Nanobody variants against Cas2

The target is the CRISPR-associated endoribonuclease Cas2 from an unclassified Helicobacter: MRILVMFDLPTNTKAERKKAARFRKELQNLGFFMIQYSVYVRVVRGNERQQSVANKVKAHLPPKGSVRMLTITEKQYENMDILIGEPKSKSEKITGEQLLFEF

The starting nanobody, numbered sequentially along its chain, is: EVQLVESGGGVVQPGGSLRLSCAASGFTFSDGQSYWYRQAAGIERELIASIDSDGDTDYADSVKGRFTISRDNSENTMYLQMNSLRAEDTGLYYCVKTRIIDPDTGLAEEVWGQGTLVTVSS

The predicted pose of the binder on its target:
Amino acid sequence: MRILVMFDLPTNTKAERKKAARFRKELQNLGFFMIQYSVYVRVVRGNERQQSVANKVKAHLPPKGSVRMLTITEKQYENMDILIGEPKSKSEKITGEQLLFEF
Amino acid sequence: EVQLVESGGGVVQPGGSLRLSCAASGFTFSDGQSYWYRQAAGIERELIASIDSDGDTDYADSVKGRFTISRDNSENTMYLQMNSLRAEDTGLYYCVKTRIIDPDTGLAEEVWGQGTLVTVSS
């Protein structure tokens, strides 16, 4: 499973930008990485790990803005269409298809 | 060039052991998560083990107590020790590593190896 965290935080003042940067750092400390601006993802295994990570995200929420969290399967993440931009990894091209042809 | 190279796969009898290695080149094994996936023929790939930057590990129930993920940052290598192997463990094993592109934002990519084949047969 993967947890996606998507957000839109106020950044009009220096204090607001610092709080937004803090939230991005807290997500990184929780093992998330950024795939697009303000879209973070982490791999989790099983419902217990998912719930533990989700609770830690909720404990570090910024004071204002919008934060949304969604859990998806590995298959759903793998099937994500990259409509504009380049794939970040060669492995996206060699997923389960190679096993079917070579096994 | 950025790549992961798996090794240590082969043919083993049920109850046997193998140690898989995953060497990184073109980037430093550092922050982020590392994982092992496996894929048997005709089955969706399964996330079986993970290790984070703090060394915290997690395992699929199907391998828990039999498999151990570890990492050696000085050798830029990750390992999967597989004990008490079963026929159901047969498949292609991939190592995956998050590579941090921008530490300020956490922008990263996932780097996948080519896979190493494990066959458990009597």

All structures and effects here come from predicting complexes and comparing them, and none has been measured.

The first variant is p.Tyr59Gln + p.Thr105Asn, with the starting design as the template. Tyr59 in CDR2 makes a backbone hydrogen bond to target Arg45, while Thr105 in CDR3 makes backbone bonds to target Gln28 and Tyr40 and rests against Met34. The complex bearing this pair is likely looser than with the template. The binder cannot be placed reliably, so no contacts explain the loss.

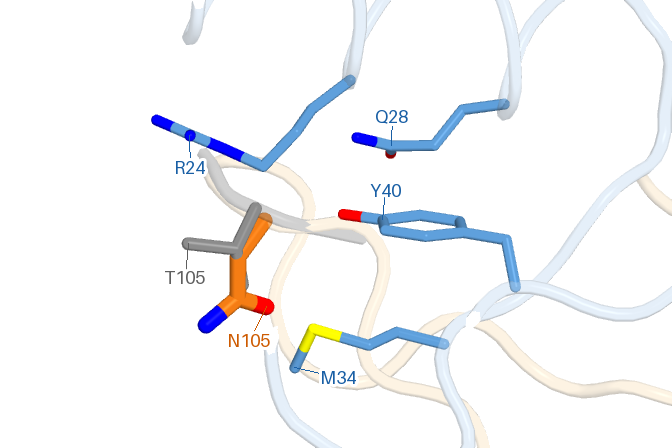
The p.Thr105Asn site, with the old side chain gray, the new one orange, and target Arg24, Gln28, Met34 and Tyr40 blue. Here and below, any dashes link polar atoms that lie close in one sampled model; some don't hold up in repeat predictions, and the text doesn't count them.

In p.Tyr35Phe + p.Tyr59Arg, Tyr35 of CDR1, which lies against target Val43, changes along with Tyr59, the partner of target Arg45. My guess is that the pair weakens binding. The pose is uncertain, but losing a polar group or bringing positive charge toward a target arginine could each cost something.

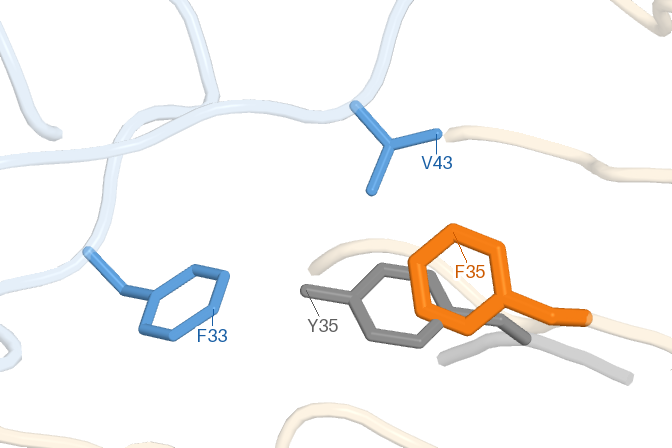
The p.Tyr35Phe replacement beside target Phe33 and Val43.

Next, p.Glu109Met + p.Glu110Asp alters neighboring acids in CDR3. Glu109 only grazes target Lys88 and Ser89, whereas Glu110 forms a salt bridge with target Arg2 and leans on Phe33. When both replacements are introduced, the predicted complex is weaker, with no dependable pose. Aspartate keeps the charge but is shorter, so reach may matter, though Met109 could also be responsible.

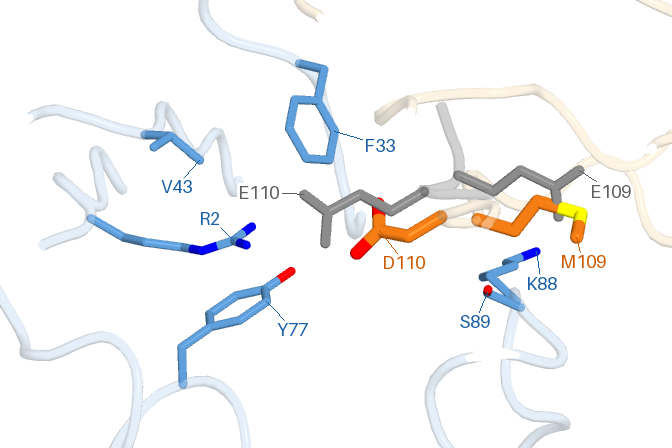
The p.Glu109Met + p.Glu110Asp variant laid onto the template's pose, near target Arg2, Phe33, Lys88 and Ser89.

The variant p.Tyr59Gln + p.Ala108Tyr + p.Glu109Asp revisits the positions beside target Arg45 and Lys88. It also changes Ala108, which touches target Phe33 and pairs its backbone with that of Met34. This complex is likely looser than the template's, and its geometry is unresolved. Tyrosine may be too large where the backbones run so close, but its effect is not isolated.

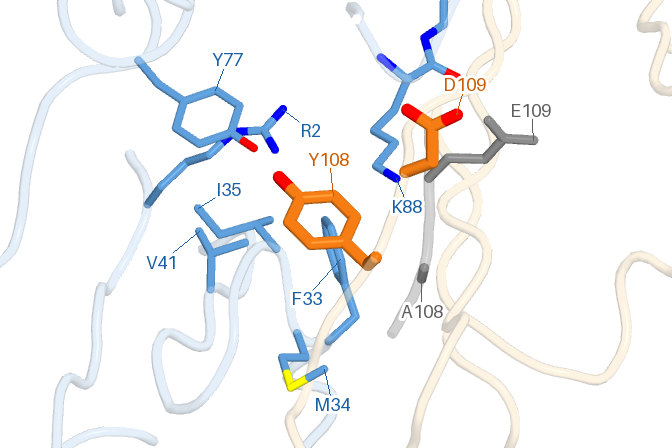
The p.Ala108Tyr + p.Glu109Asp replacements laid onto the template's pose, near target Phe33, Met34 and Lys88.

In p.Leu107Met + p.Glu110Phe, the outgoing leucine contacts target Met34 and the glutamate pairs with target Arg2. I expect these replacements to weaken binding. No trustworthy pose emerges, but phenylalanine cannot form the salt bridge, which seems the likelier cause.

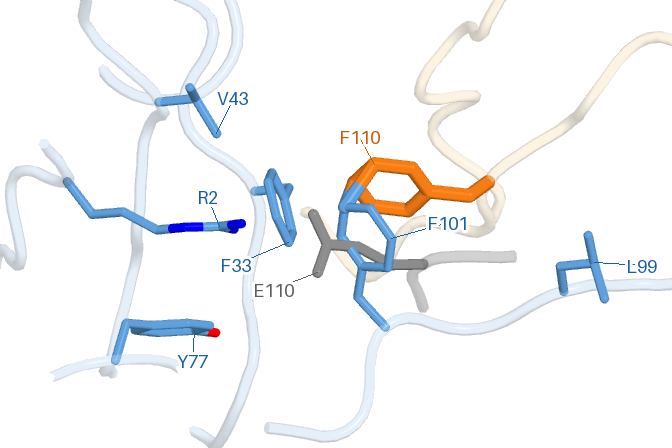
The p.Glu110Phe replacement near target Arg2, Phe33 and Tyr77.

With p.Thr98Val + p.Leu107Tyr we stay in CDR3, where Thr98 touches target Phe33 and Leu107 touches target Met34. When the pair is introduced, the modelled complex is tighter, and this becomes the template. Val98 keeps the Phe33 contact, and Tyr107 spans target Met34 and Ile35. Exchanging a hydroxyl for a methyl plausibly suits the aromatic neighbor, while the tyrosine ring covers more hydrophobic surface. Either could supply the gain.

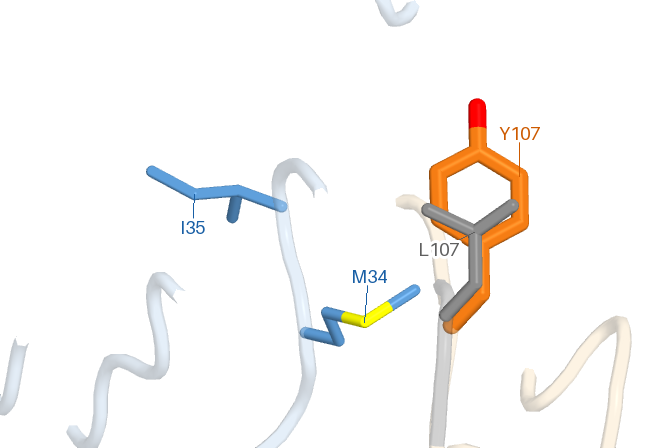
The p.Leu107Tyr replacement beside target Met34 and Ile35.

Next comes p.Thr57Tyr + p.Gly106Tyr. Thr57 in CDR2 brushes target Arg49, and Gly106 bonds backbone to backbone with target Met34. The resulting complex is likely far looser than with the template. Tyr57 finds no stable partner, while Tyr106 keeps the backbone bond and meets target Gln28 and Phe33. Binder Asp58 and Tyr59 gain bonds to target Arg45, but binder Lys64 approaches that same positive charge, and binder Glu44 loses its salt bridge to target Lys75. Those costs, or strain from replacing a glycine, may outweigh the added contacts.

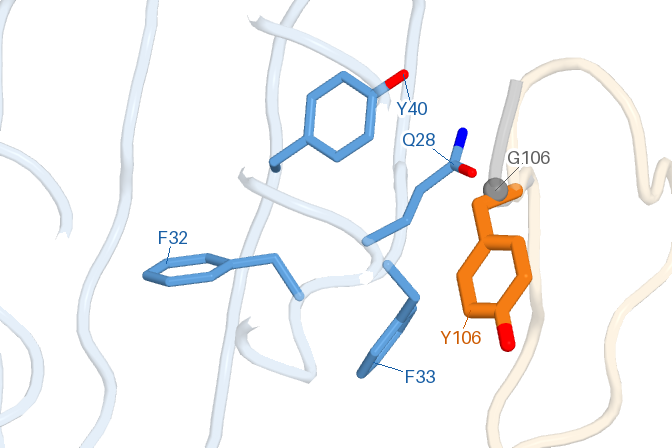
The p.Gly106Tyr replacement among target Gln28, Phe32, Phe33 and Tyr40.

The variant p.Tyr35Trp + p.Tyr107Leu + p.Ala108Gly changes Tyr35 against target Val43, Tyr107 against target Met34 and Ile35, and Ala108 against target Phe33. My guess is that it strengthens binding, and all three replacements enter the template. Trp35 stays on Val43, Leu107 gives up Ile35, and Gly108 loses Phe33 but keeps its backbone bond to Met34. Binder Glu110 gains a backbone bond with target Lys90. The broader indole may fill space better, or glycine may let the loop settle more comfortably.

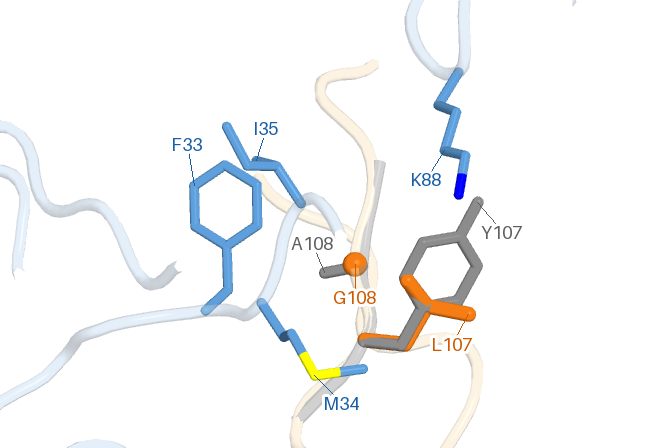
The p.Tyr107Leu + p.Ala108Gly replacements beside target Phe33, Met34 and Ile35.

In p.Asp104Glu + p.Gly108Ala, the old aspartate skims target Gln28 and the glycine pairs with the backbone of target Met34. With these introduced, the predicted complex is weaker. Glu104 makes a backbone bond to Gln28 and Ala108 regains target Phe33, but the binder shifts, losing backbone bonds from its Leu47 to target Arg45 and its Glu110 to target Lys90. The local gains may come at the expense of the overall fit.

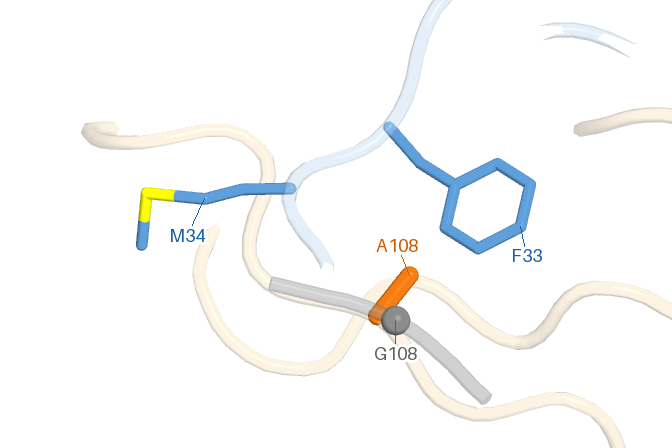
The p.Gly108Ala replacement beside target Phe33 and Met34.

The pair p.Ser50Thr + p.Leu107Tyr changes a CDR2 serine in marginal contact with target Arg45 and the leucine on target Met34. This complex is likely far tighter than the template's, and the variant takes over as template. Thr50 lightly contacts target Val43 and Arg45, and Tyr107 again reaches target Ile35. The pose shifts, bringing binder Leu47 against target Val43 while a few contacts, including the bond to target Lys90, disappear. Better hydrophobic coverage is a reasonable explanation, although neither replacement is tested alone.

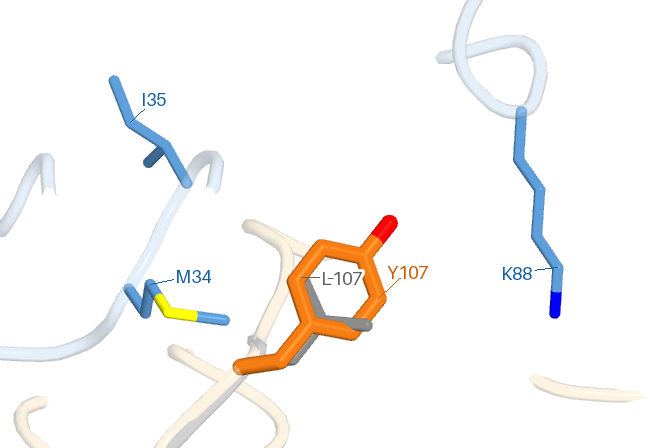
The p.Leu107Tyr replacement with target Met34, Ile35 and Lys88.

Next, p.Thr50Asp + p.Thr105Leu replaces the threonine near target Val43 and Arg45 and the one engaging target Gln28, Met34 and Tyr40. I expect this to weaken binding greatly. Asp50 only skirts target Arg45 and Arg49, while Leu105 keeps the old contacts and adds target Tyr37. The binder moves, and its Asp56 loses a salt bridge to Arg49 as its Gln33 leaves target Arg42. That displacement may be the real cost.

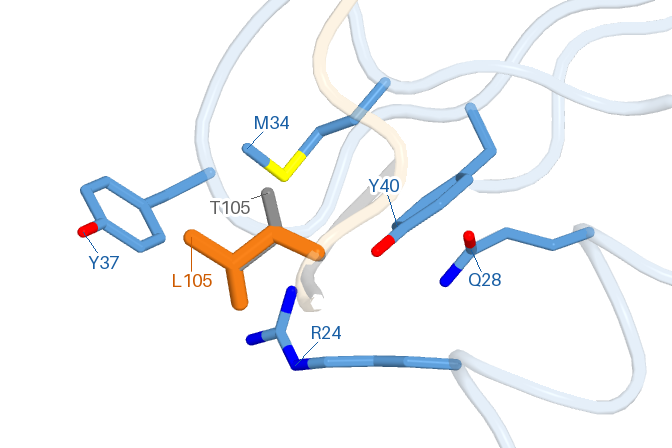
The p.Thr105Leu replacement among target Gln28, Met34, Tyr37 and Tyr40.

In p.Val98Asn + p.Pro103Arg + p.Glu110Asn, the valine rests on target Phe33, the proline backbone bonds to target Lys25, and the glutamate pairs with target Arg2. When all three change, the computed complex is much weaker and has no settled pose. A lost salt bridge, a polar group against Phe33 and positive charge near Lys25 could all contribute.

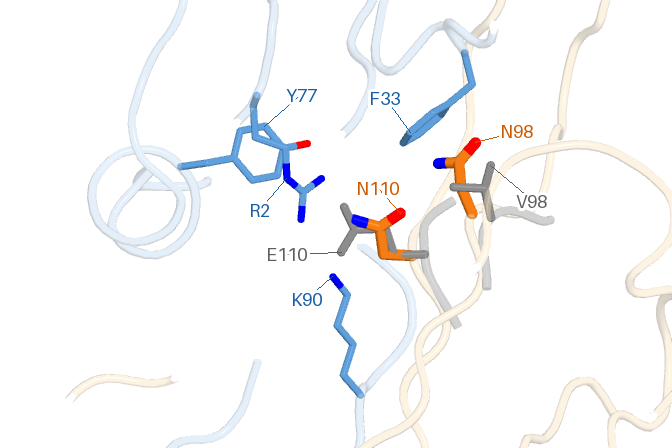
The p.Val98Asn + p.Glu110Asn replacements laid onto the template's pose, near target Arg2 and Phe33.

The variant p.Thr105Ile + p.Gly108Ala alters two partners of target Met34, the threonine also bonding to target Gln28 and Tyr40. Its complex is likely far looser than the template's. Ile105 loses the Gln28 bond, and although Ala108 touches target Phe33, the shifted loop gives up target Lys25 and Ile35. I suspect that extra bulk at one or both positions unseats CDR3.

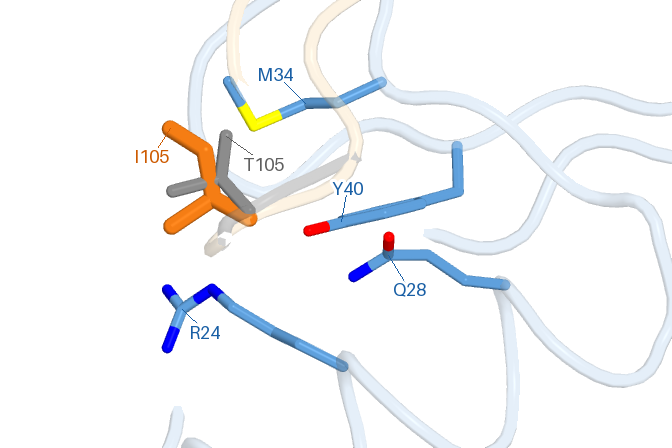
The p.Thr105Ile replacement among target Arg24, Gln28, Met34 and Tyr40.

With p.Gly32Tyr + p.Ile101Leu + p.Asp104Glu, neither Gly32 in CDR1 nor Ile101 in CDR3 has a persistent target contact, and Asp104 only grazes target Lys25 and Gln28. My guess is that binding weakens sharply. Tyr32 and Leu101 remain unengaged, while Glu104 bonds to target Arg24 and Tyr37. The pose shifts, and binder Gln33 and Pro103 lose hydrogen bonds to target Val43 and Lys25, respectively. The replacements may act indirectly, through loop shape.

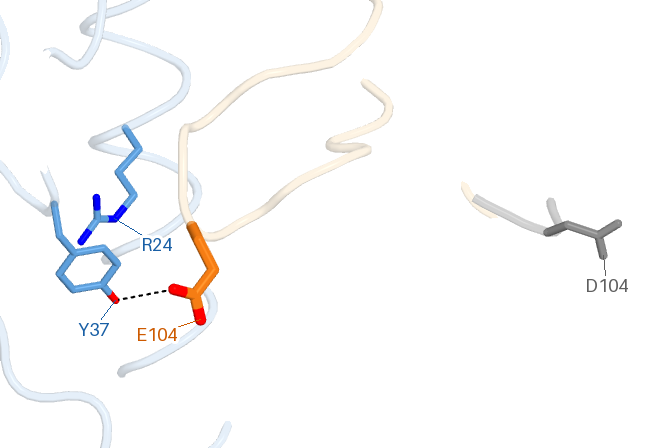
The p.Asp104Glu site near target Arg24 and Tyr37, with the template laid onto the variant's pose.

The pair p.Thr57Ile + p.Thr105Arg changes the threonine that brushes target Arg49 and the one at target Gln28, Met34 and Tyr40. Once it is introduced, the predicted complex is weaker. Ile57 remains peripheral. Arg105 reaches target Tyr37 in a shifted pose, but loses the Gln28 bond and sits near target Arg24, where repulsion is a plausible penalty.

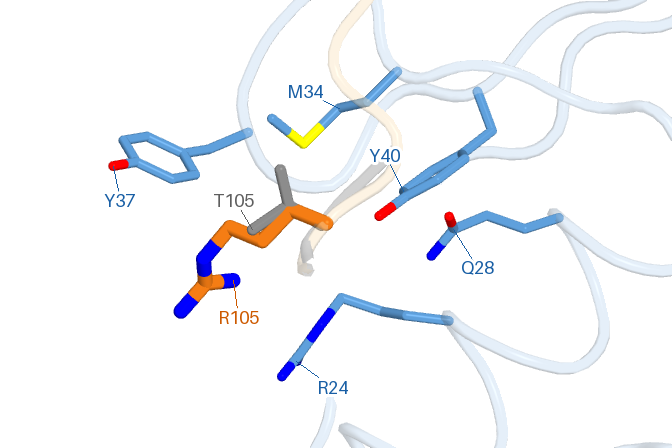
The p.Thr105Arg replacement among target Arg24, Gln28, Met34 and Tyr37.

In p.Gln33Val + p.Val98Met + p.Glu110Gln, binder Gln33 lies against target Arg42 and Val43 and bonds to the latter's backbone, while Val98 and Glu110 meet target Phe33 and Arg2. This complex is likely far looser than with the template, and its arrangement is uncertain. Glutamine keeps glutamate's length without its charge, which suggests that the charge matters, though the other replacements may share the blame.

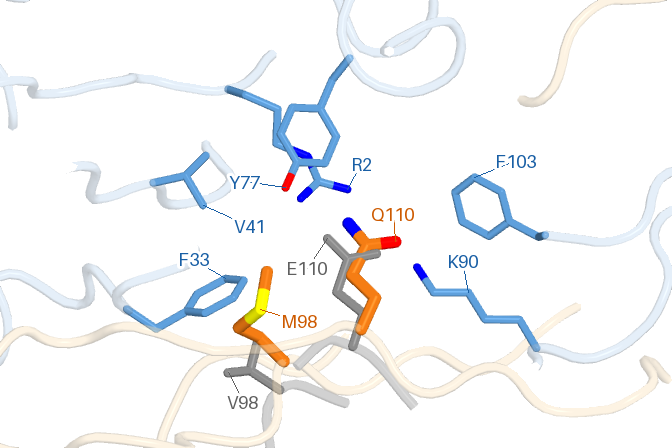
The p.Val98Met + p.Glu110Gln replacements laid onto the template's pose, near target Arg2, Phe33 and Tyr77.

Next, p.Thr105Asp + p.Gly108Ala returns to the threonine and glycine along target Met34. I expect it to weaken binding substantially. Asp105 keeps target Met34 and Tyr40 but loses Gln28, and Ala108 touches target Phe33. Binder Gln33 slides from target Arg42 and Val43 to the backbone of Gly31. Every return to Ala108 has accompanied a shifted pose, so its methyl may be a poor fit.

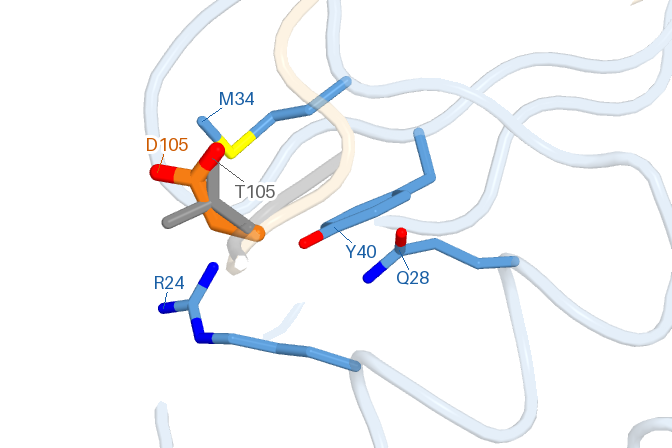
The p.Thr105Asp replacement among target Arg24, Gln28, Met34 and Tyr40.

The variant p.Thr50Ala + p.Thr105Ile + p.Glu110Arg changes the threonines beside target Val43 and Met34 and the glutamate paired with target Arg2. When these are introduced, the modelled complex is much weaker, with no reliable placement. An arginine facing Arg2 would turn attraction into repulsion, probably adding to any cost at the threonines.

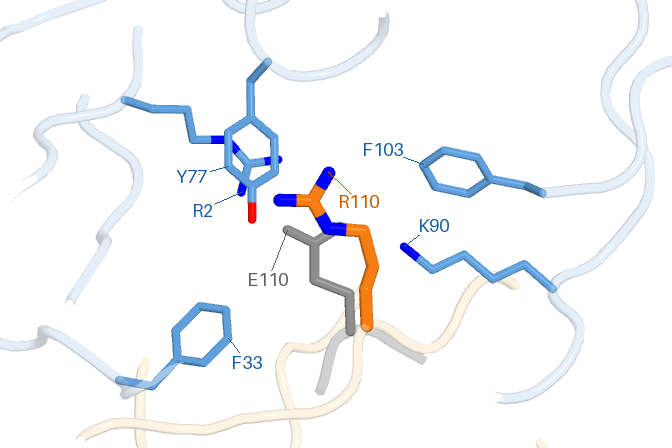
The p.Glu110Arg replacement laid onto the template's pose, near target Arg2, Phe33 and Tyr77.

The best design overall is the start with p.Tyr35Trp + p.Ser50Thr + p.Thr98Val + p.Leu107Tyr + p.Ala108Gly, predicted to bind far more tightly than the starting nanobody: EVQLVESGGGVVQPGGSLRLSCAASGFTFSDGQSWWYRQAAGIERELIATIDSDGDTDYADSVKGRFTISRDNSENTMYLQMNSLRAEDTGLYYCVKVRIIDPDTGYGEEVWGQGTLVTVSS

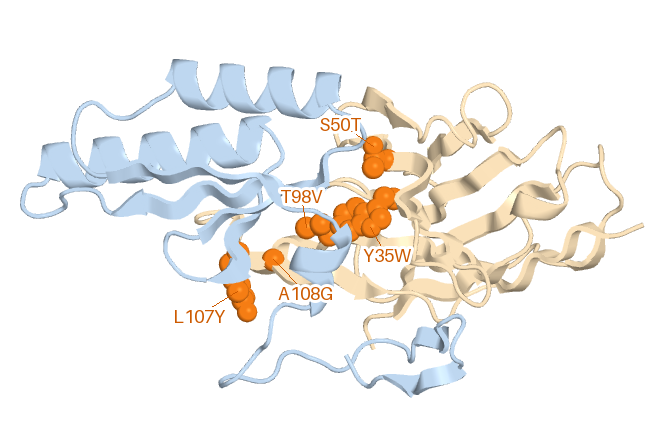
The whole final complex, with the target pale blue, the binder pale orange and side chains that differ from the start as orange spheres.

The predictions favor a CDR3 that lies closely along target Phe33, Met34 and Ile35. That means a compact hydrophobic Val98, an aromatic Tyr107, glycines at 106 and 108 pairing with the Met34 backbone, and Thr105 bonding through its backbone to target Gln28 and Tyr40. Nearby, binder Gln33, Trp35 and Leu47 cover target Val43, with binder Thr50 at the edge. Because replacements always come in groups, these preferences are inferred from combinations.

Around that hydrophobic center, the predictions favor complementary charges. Binder Glu110 pairs with target Arg2, the CDR2 aspartates at 52, 56 and 58 meet target Arg42 and Arg49, and the binder's framework Arg45 pairs with target Glu78. Above all they favor keeping Glu110, since every variant lacking it has no dependable pose, as is also true for binder Tyr59. They argue against replacing Thr105, adding bulk at binder positions 106 or 108, bringing positive charge near the target's arginines, and gaining a local contact at the price of the overall fit.